# Editing a minibinder against ureidoglycolate lyase

The target is ureidoglycolate lyase from Pseudomonadota.

Target sequence: MTRTIKAEPLTPEALAPWGQVLTSNGGPAQRDEYATSTDNLRGHAKLNVTFMRVADRAPRIKAIERHPHSMQLFVPMNGVRYLAVVCPALPDGGPDIANIRAFVAHGGQAVNYDAGVWHGPLCVLDKPGDFTMIRHDDGGPEDTELVMVDETIEVELPE

Starting minibinder, 92 residues: SVNMTKSQRDSAKDILNTVIGTLMAKRKEFRAGLKAGTLNYDKIVGMAKQMVDFLVDDKLAGASEKKQQEIRDMLMSILRPWIAGYVKELLQ

Predicted structure:
């Protein structure tokens, strides 16, 4: 089963239900603080700083995940475009696959997901992407929950 | 054992934890299905295999196809006995 959704430009307003966008204001100087948005909901969890190199791929959505106890920040390091994929929660807490949204981020935008929000694995466009990824985890099975999507969701890029 | 780089070991650990955590998050659903006979060990292993295949393709794209297959096999060799114990626990 296959369907197509249109990606939207990534903006702080559009992402607000799921997290924050860290982006330049275009001026010569800027300082924005996100301390209240870096949730660590378990006292024993450690800050984990991970370097990820992610292969570029066709813009498809096959899985959705969440980190119930931590924020997750992705900071692009090499200017690559990518998809930020999110979806709302159903009343029972599961992912509302019918209402998945995808946002195209330019390589100057980072995304910080709030704890427990449903999001997709990074989908990197054009070329392999380098990212710093930051979250709190204890290295155990409660860090991440994955849901496989039973359909193929193609993402049409803007233009 | 499978020879892995540090990067491959970090990825394999993350994959294993994600699969286990996902199966544990479904504890109530799985208990109900096992007791009703609509779910069994083989179906849960099938779900785990689907997640392993996706996560290896996603996180280990830089490894050779042979290495990816070795890692899939290793992860399933860990998961099968873990799932067997989990099913037994849920049916208590």
């Amino acid at each position: 089963m296959t369907r197509t959704i249109k990606a939207e430009p990534l903006t702080p307003e559009a992402l607000a239900p799921w997290g924050q966008v860290l982006t330049s204001n275009g001026g010569p100087a800027q300082r924005d603080e996100y301390a209240t948005s870096t949730d660590n909901l378990r006292g024993h969890a450690k800050l984990n700083v991970t370097f990820m190199r992610v292969a570029d791929r066709a813009p498809r959505i096959k899985a959705i995940e969440r980190h119930p106890h931590s924020m997750q920040l992705f900071v692009p390091m090499n200017g690559v475009r990518y998809l930020a994929v999110v979806c709302p929660a159903l009343p029972d807490g599961g992912p509302d696959i019918a209402n998945i949204r995808a946002f195209v981020a330019h390589g100057g935008q980072a995304v910080n997901y709030d704890a427990g929000v449903w999001h997709g694995p990074l989908c990197v466009l054009d070329k392999p992407g380098d990212f710093t990824m930051i979250r709190h985890d204890d290295g155990g099975p409660e860090d991440t929950e994955l849901v496989m999507v039973d359909e193929t969701i193609e993402v049409e890029l803007p233009e | 054992s499978v020879n892995m780089t540090k990067s491959q070991r970090d990825s394999a650990k993350d994959i294993l934890n994600t699969v286990i955590g996902t199966l544990m998050a479904k504890r109530k659903e799985f208990r109900a299905g096992l007791k009703a006979g609509t779910l069994n060990y083989d179906k849960i292993v099938g779900m785990a295999k689907q997640m392993v295949d996706f996560l290896v393709d996603d996180k280990l794209a830089g490894a050779s196809e042979k290495k990816q297959q070795e890692i899939r096999d290793m992860l399933m060799s860990i998961l099968r006995p873990w799932i067997a114990g989990y099913v037994k626990e849920l049916l208590q």

Every verdict on binding here comes from assessing the interface of a predicted structure, so both structures and outcomes are computed rather than measured.

## Two binder helices against the target's strands

What happens if Q50F puts an aromatic ring in place of a glutamine on the binder's helix 2? Predicted binding is reduced. The glutamine rests against M148, on a target strand, and the phenylalanine does the same. An aromatic ring often suits a methionine neighbor, but this one finds no new partner, and the contacts do not explain the loss. The starting sequence remains the working design.

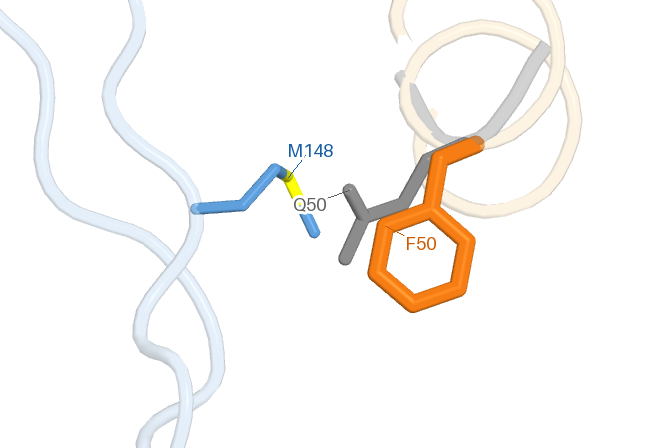
Binder edit Q50F beside target M148, with the old side chain in gray, the new one in orange and the target in blue. In every panel, a dashed line is a polar contact in that particular model; only those that persist from model to model count as bonds in the text.

How does the binder fare with A25V/F54I, one edit on helix 1 and one on helix 2? The pair is predicted to be strongly deleterious and is dropped. Valine at 25 meets target E145, just as alanine does. Binder F54, however, spans target K62, A63, P121 and M148, whereas isoleucine reaches only M148. Losing the broad ring is the likelier cause, although this step cannot separate the two edits.

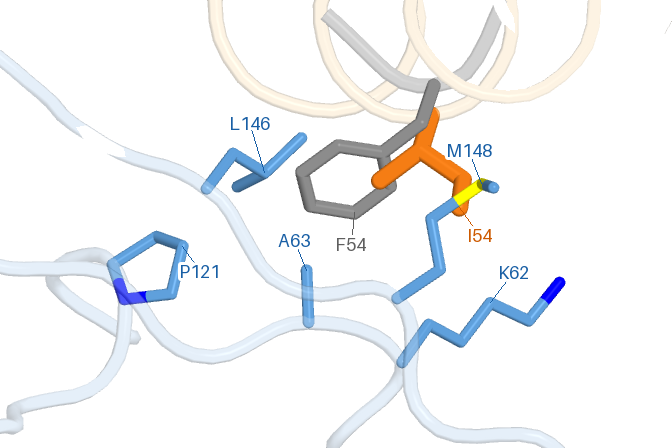
Binder edit F54I with target K62, A63, P121, L146 and M148.

What does L55N, on helix 2, do? It underperforms in silico, so leucine stays. The leucine sits against target L146, which asparagine only grazes, although binder T18 picks up a contact with that same residue. A polar amide is probably a poor substitute for a hydrocarbon side chain next to the target's leucine.

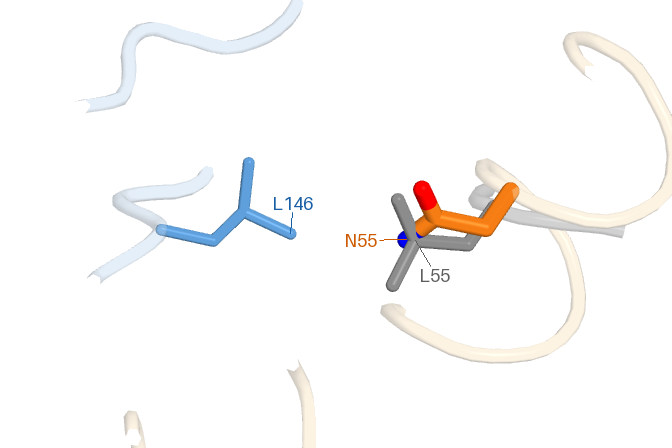
Binder edit L55N beside target L146.

Where does D14W/T18D, on helix 1, take the design? Predicted binding is sharply reduced, and neither edit is kept. Binder D14 forms a salt bridge with target R135, while tryptophan merely brushes target T50, M52, M133 and R135. At 18, aspartate retains threonine's contact with target T144 and adds a hydrogen bond to it, but also brings a negative charge close to target E65. The lost attraction, the new repulsion or both could be responsible.

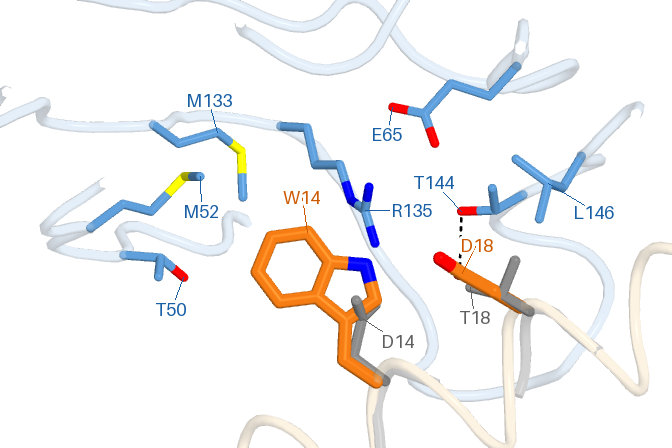
Binder edits D14W/T18D with target T50, M52, E65, M133, R135, T144 and L146.

What about D58Y, farther along helix 2? Predicted binding is improved. The aspartate makes only glancing contact with target R57 and P121. Tyrosine lies against target V54 and P121 and forms a hydrogen bond to the backbone of target L122, while the binder's D57 gains a salt bridge with the target's R57. Tyrosine seems to suit this spot because it offers both a ring for nonpolar surfaces and a hydroxyl for an available backbone group. D58Y enters the working design.

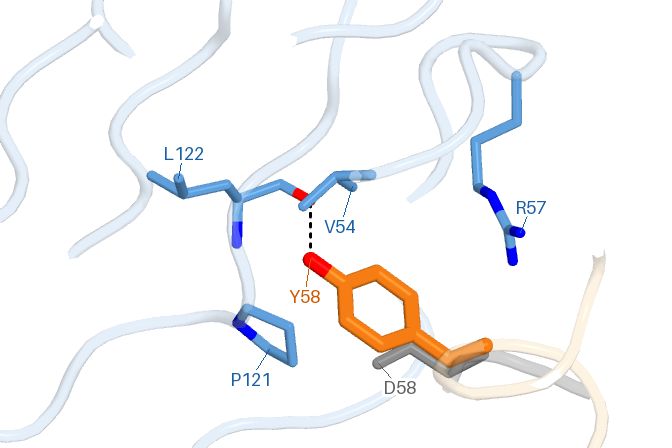
Binder edit D58Y with target V54, R57, P121 and L122.

## Around target R135, the P141 loop and L146

How does D14E/K59D compare with this working design? Predicted binding is essentially unchanged, and the pair is not carried forward. Glutamate at 14 preserves the salt bridge to target R135, as a slightly longer acid reasonably might. At position 59 on helix 2, neither lysine nor aspartate has a lasting contact with the target, which may be why reversing the charge appears to matter little.

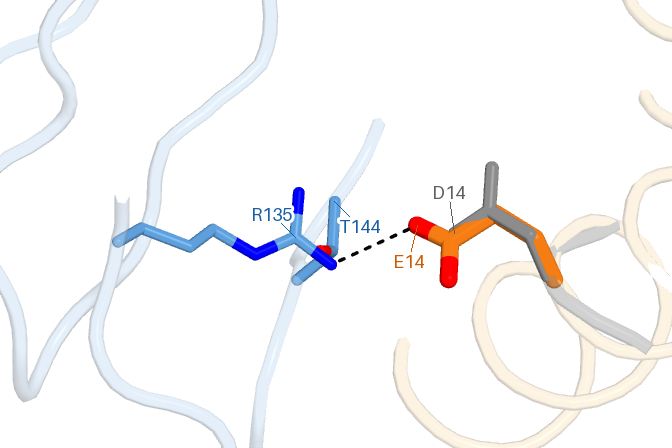
Binder edit D14E with target R135 and T144.

What follows from D14N/G21I, both on helix 1? The pair is expected to reduce affinity greatly and is discarded. Uncharged asparagine gives up the salt bridge to target R135. Binder G21 only skims target P141 and T144, whereas isoleucine presses against G140, P141, E142 and T144 in that loop. Meanwhile binder N17 loses its hydrogen bond to the backbone of target G139 and its contact with G140, and binder T18 parts from target T144. The added bulk may wedge helix and loop apart, though the lost charge could contribute too.

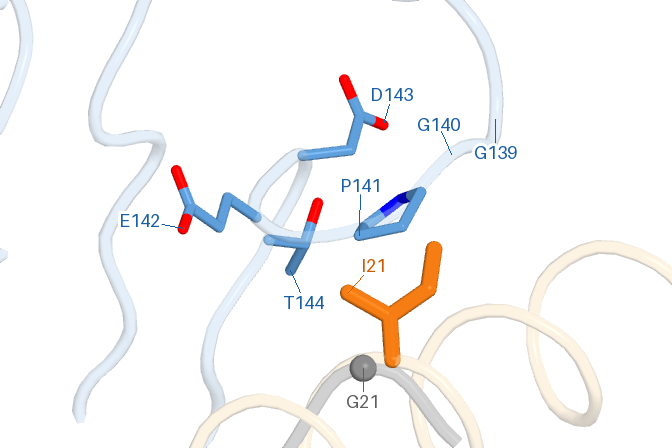
Binder edit G21I beside the target loop from G139 to T144.

What if L55F replaces the helix 2 leucine with an aromatic residue? This edit is predicted to be deleterious, and the working design keeps L55. Both side chains contact target L146, so the contacts alone give no reason. Since asparagine also falls short here, the position may depend on leucine's size and shape as well as its nonpolar character.

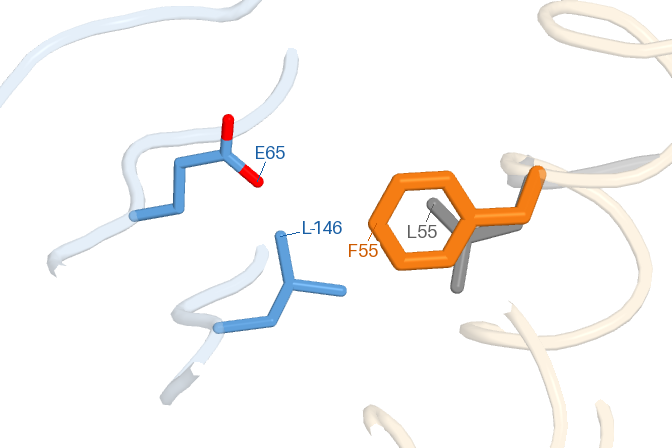
Binder edit L55F with target E65 and L146.

What does D14E do by itself? It is predicted to be about neutral, and D14 stays. Either acid forms the salt bridge with target R135. Together with the earlier paired step, this suggests that the interaction can accommodate an extra methylene group without profiting from it.

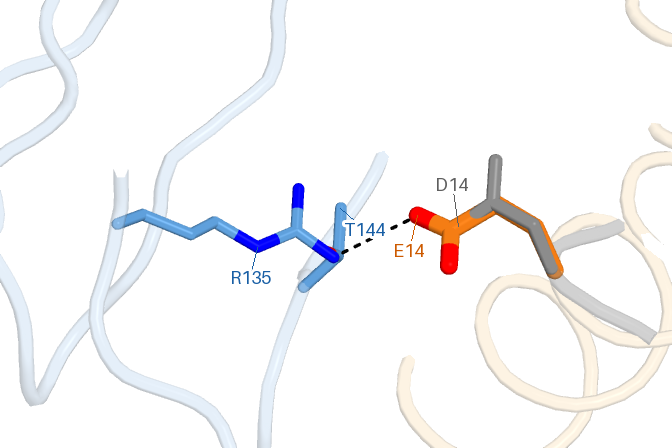
Binder edit D14E near target R135 and T144.

How does the design respond to M47K, which adds a positive charge to helix 2? Predicted binding stays much the same, and the edit is not retained. Neither methionine nor lysine engages the target consistently from this position, so there is presumably little at the interface for the edit to disturb.

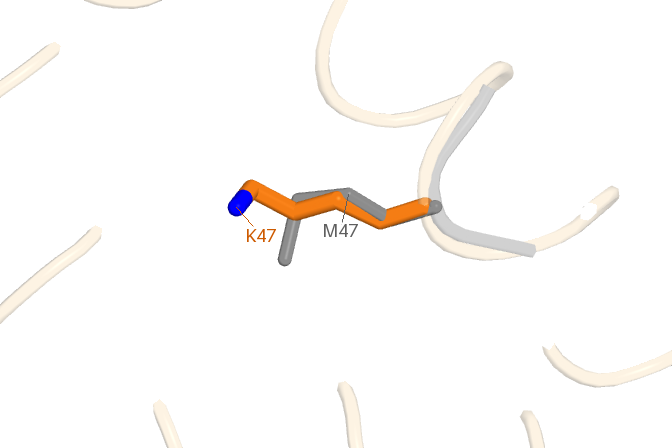
Binder edit M47K, with no target residue near enough to be drawn.

And G21Q, a flexible polar side chain on helix 1? It is expected to reduce affinity, so glycine remains. In place of glycine's light touch, glutamine hydrogen-bonds to the backbone of target G140 and T144 and lies against G140, P141 and D143. Yet binder D14 loses its salt bridge to target R135, and binder N17 again loses its hold on target G139 and G140. Both larger residues tried at 21 coincide with lost contacts nearby, suggesting that glycine lets the helix sit close to the loop.

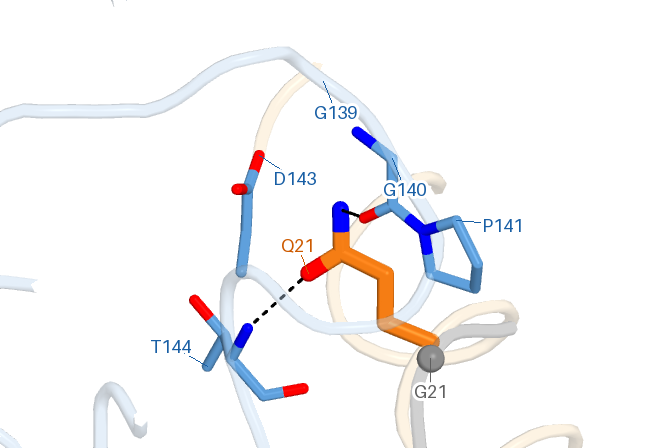
Binder edit G21Q with target G139, G140, P141, D143 and T144.

## The target strand from E145 to M148

What comes of M51E on helix 2? Predicted binding is greatly reduced, and methionine stays. Glutamate touches the same target residues as methionine, L146 and M148, but both are nonpolar. The likely cost is that a charged carboxylate gives up surrounding water without gaining a polar partner. Keeping the same neighbors does not mean keeping the same quality of interaction.

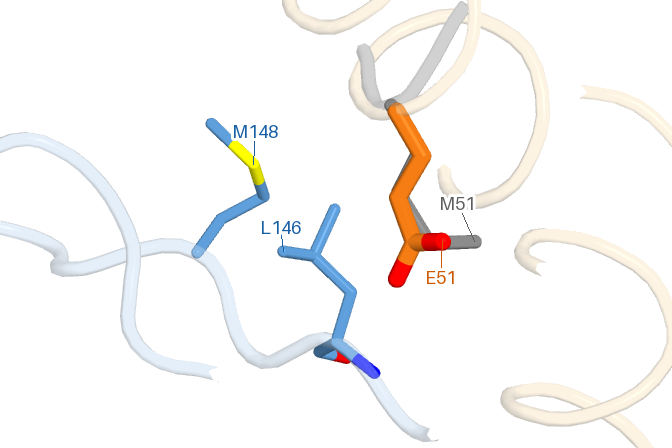
Binder edit M51E with target L146 and M148.

How does A25K/F54M work out? It underperforms by a wide margin in silico and is set aside. Lysine at 25 contacts target E145, as alanine does, with no salt bridge appearing despite the opposite charges. Methionine at 54 keeps target A63 and M148 and reaches L146, but lets go of K62 and P121. Binder Q50 also loses target M148. The result fits a preference for the phenylalanine ring, though the lysine may share the blame.

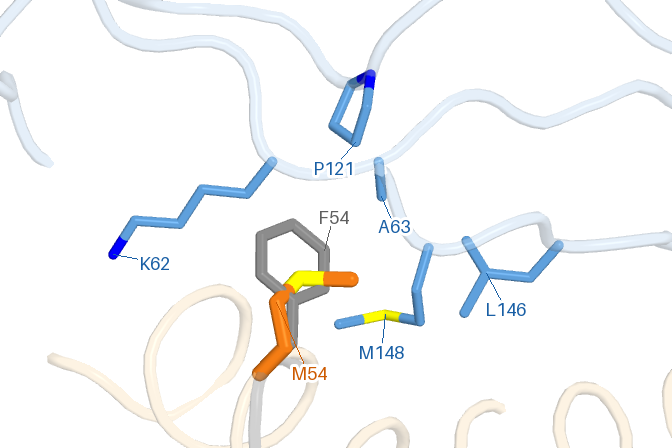
Binder edit F54M with target K62, A63, P121, L146 and M148.

What is the effect of L16K/T22S on helix 1? The pair is expected to enhance affinity, and both edits join the working design. Position 16 has no persistent target contact before or after. Serine at 22 preserves threonine's hydrogen bond to the backbone of target L146 and now also nestles against that residue. Removing a methyl group may allow a closer fit, but an indirect effect of the lysine is possible, and neither edit is tested alone.

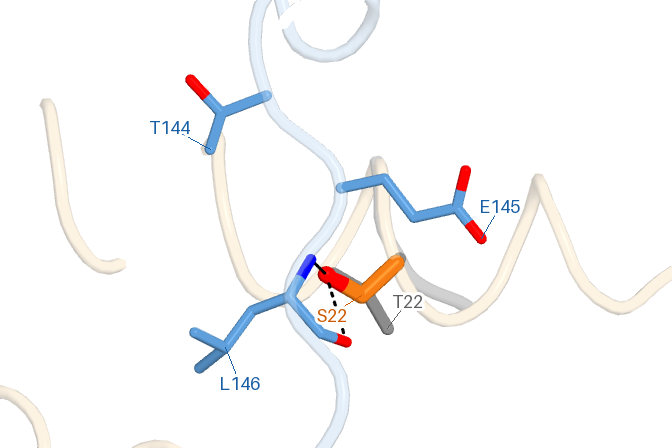
Binder edit T22S with target T144, E145 and L146.

What does A25V do on its own? Predicted binding is roughly unchanged, and the working design keeps alanine. Both residues lean on target E145. Although the background has changed since A25V/F54I, this step strengthens the inference that replacing F54 drives that pair's large predicted loss.

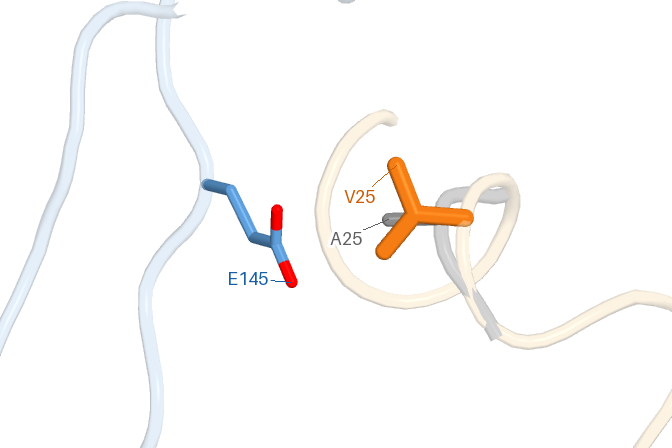
Binder edit A25V beside target E145.

What if M51L/F54L places two leucines on helix 2? The combination is predicted to be deleterious and is not adopted. Leucine at 51 keeps target M148 but loses L146, and leucine at 54 retains only target K62 from the ring's partners. Nearby, binder L55 loses target L146, binder D57 loses a backbone hydrogen bond to target R57, and binder Y58 trades target V54 for R57. Binder T18 gains target L146. Nonpolar character alone seems insufficient to preserve the fit, although each edit's share is unknown.

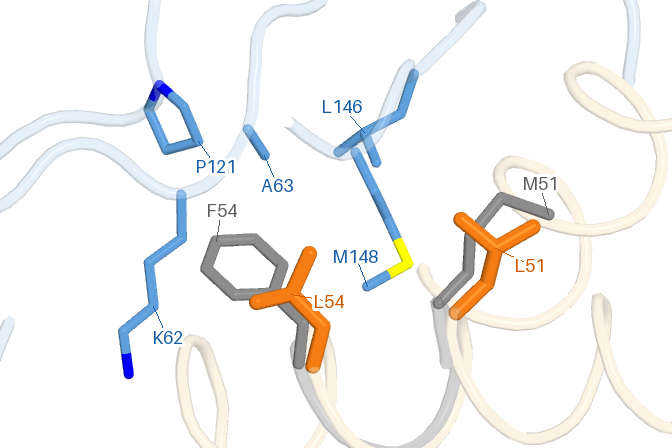
Binder edits M51L/F54L with target K62, A63, P121, L146 and M148.

## Binder helix 3 and the positions facing target P141 and L146

How does D73E, on helix 3, compare? It is predicted to be close to neutral, and D73 stays. Neither acid makes a stable contact with the target, and the charge is conserved, so the interface probably registers little difference.

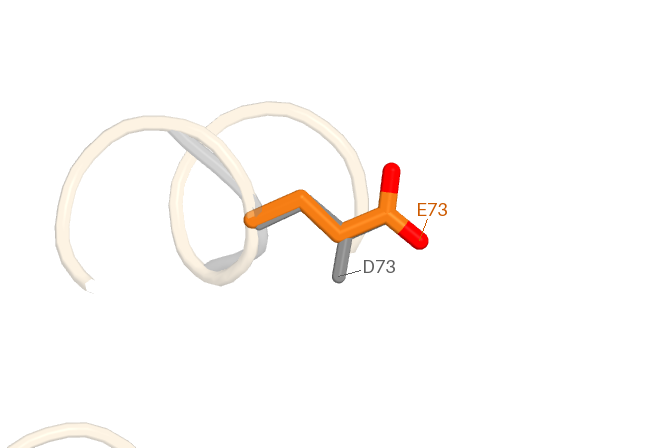
Binder edit D73E, with no target residue close enough to appear.

What happens with M24P/L55F, spanning helices 1 and 2? Predicted binding is severely reduced, and both edits are dropped. Binder M24 rests on target P141, a contact that disappears with proline. Proline also lacks the backbone NH used in helical hydrogen bonds and may distort helix 1. Phenylalanine at 55 still meets target L146. L55F alone gives a smaller predicted loss in an earlier background, so M24P probably adds harm of its own.

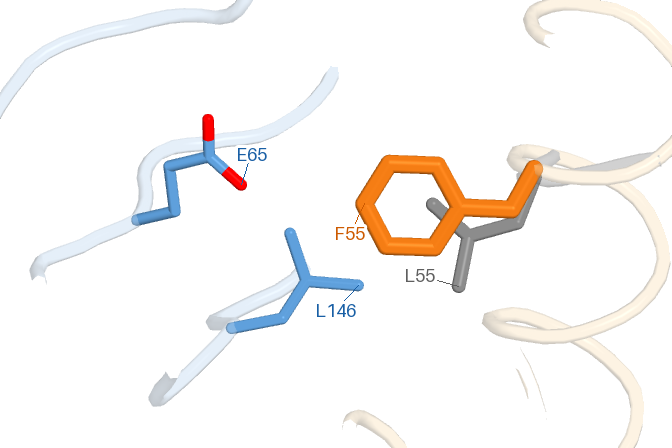
Binder edit L55F near target E65 and L146.

## The interface as a whole

The best design carries L16K/T22S/D58Y and far outperforms the starting sequence in silico.

Its sequence: SVNMTKSQRDSAKDIKNTVIGSLMAKRKEFRAGLKAGTLNYDKIVGMAKQMVDFLVDYKLAGASEKKQQEIRDMLMSILRPWIAGYVKELLQ

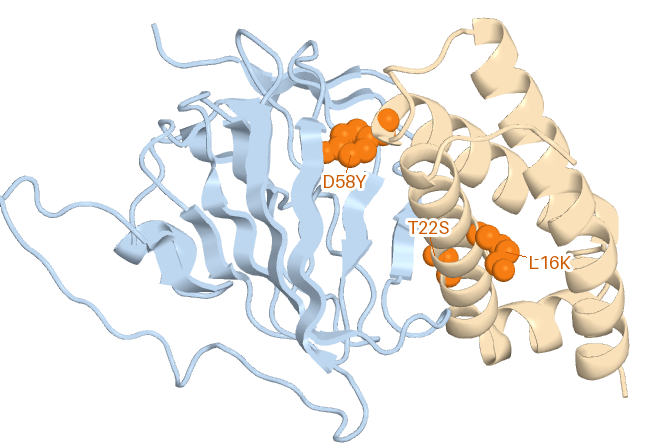
The whole final complex, with the target in pale blue, the binder in pale orange and the side chains changed by L16K/T22S/D58Y as orange spheres.

What, then, does this target want from a binder? On helix 2, the predictions favor nonpolar side chains of particular shapes: M51 against target L146 and M148, L55 against target L146, and the F54 ring across target K62, A63, P121 and M148. Glutamine is preferred to phenylalanine at 50. Tyrosine at 58, the only edit predicted to be beneficial in isolation, extends the interface to target V54 and the L122 backbone, while the acidic binder D57 pairs with target R57.

On helix 1, the predictions favor a close approach to the target's loop and strand. Glycine at 21 appears to leave room for binder N17 to hydrogen-bond to the backbone of target G139, with binder T18 against target T144 and the nonpolar I20 and M24 against target P141. A small hydroxyl-bearing residue at 22 bonds to the backbone of target L146, with serine favored when paired with L16K. Alanine or valine serves at 25. Either acid is tolerated at 14, although the salt bridge to target R135 is not among the best design's contacts, and its separate importance is uncertain.

The predictions argue against bulk at binder position 21, an acid at 51, asparagine or phenylalanine at 55, and giving up the ring at 54. On the evidence of paired edits, they also suggest caution with an acid at 18, near target E65, and with proline at 24. Overall, they favor new contacts that suit the target's local chemistry and leave neighboring interactions in place.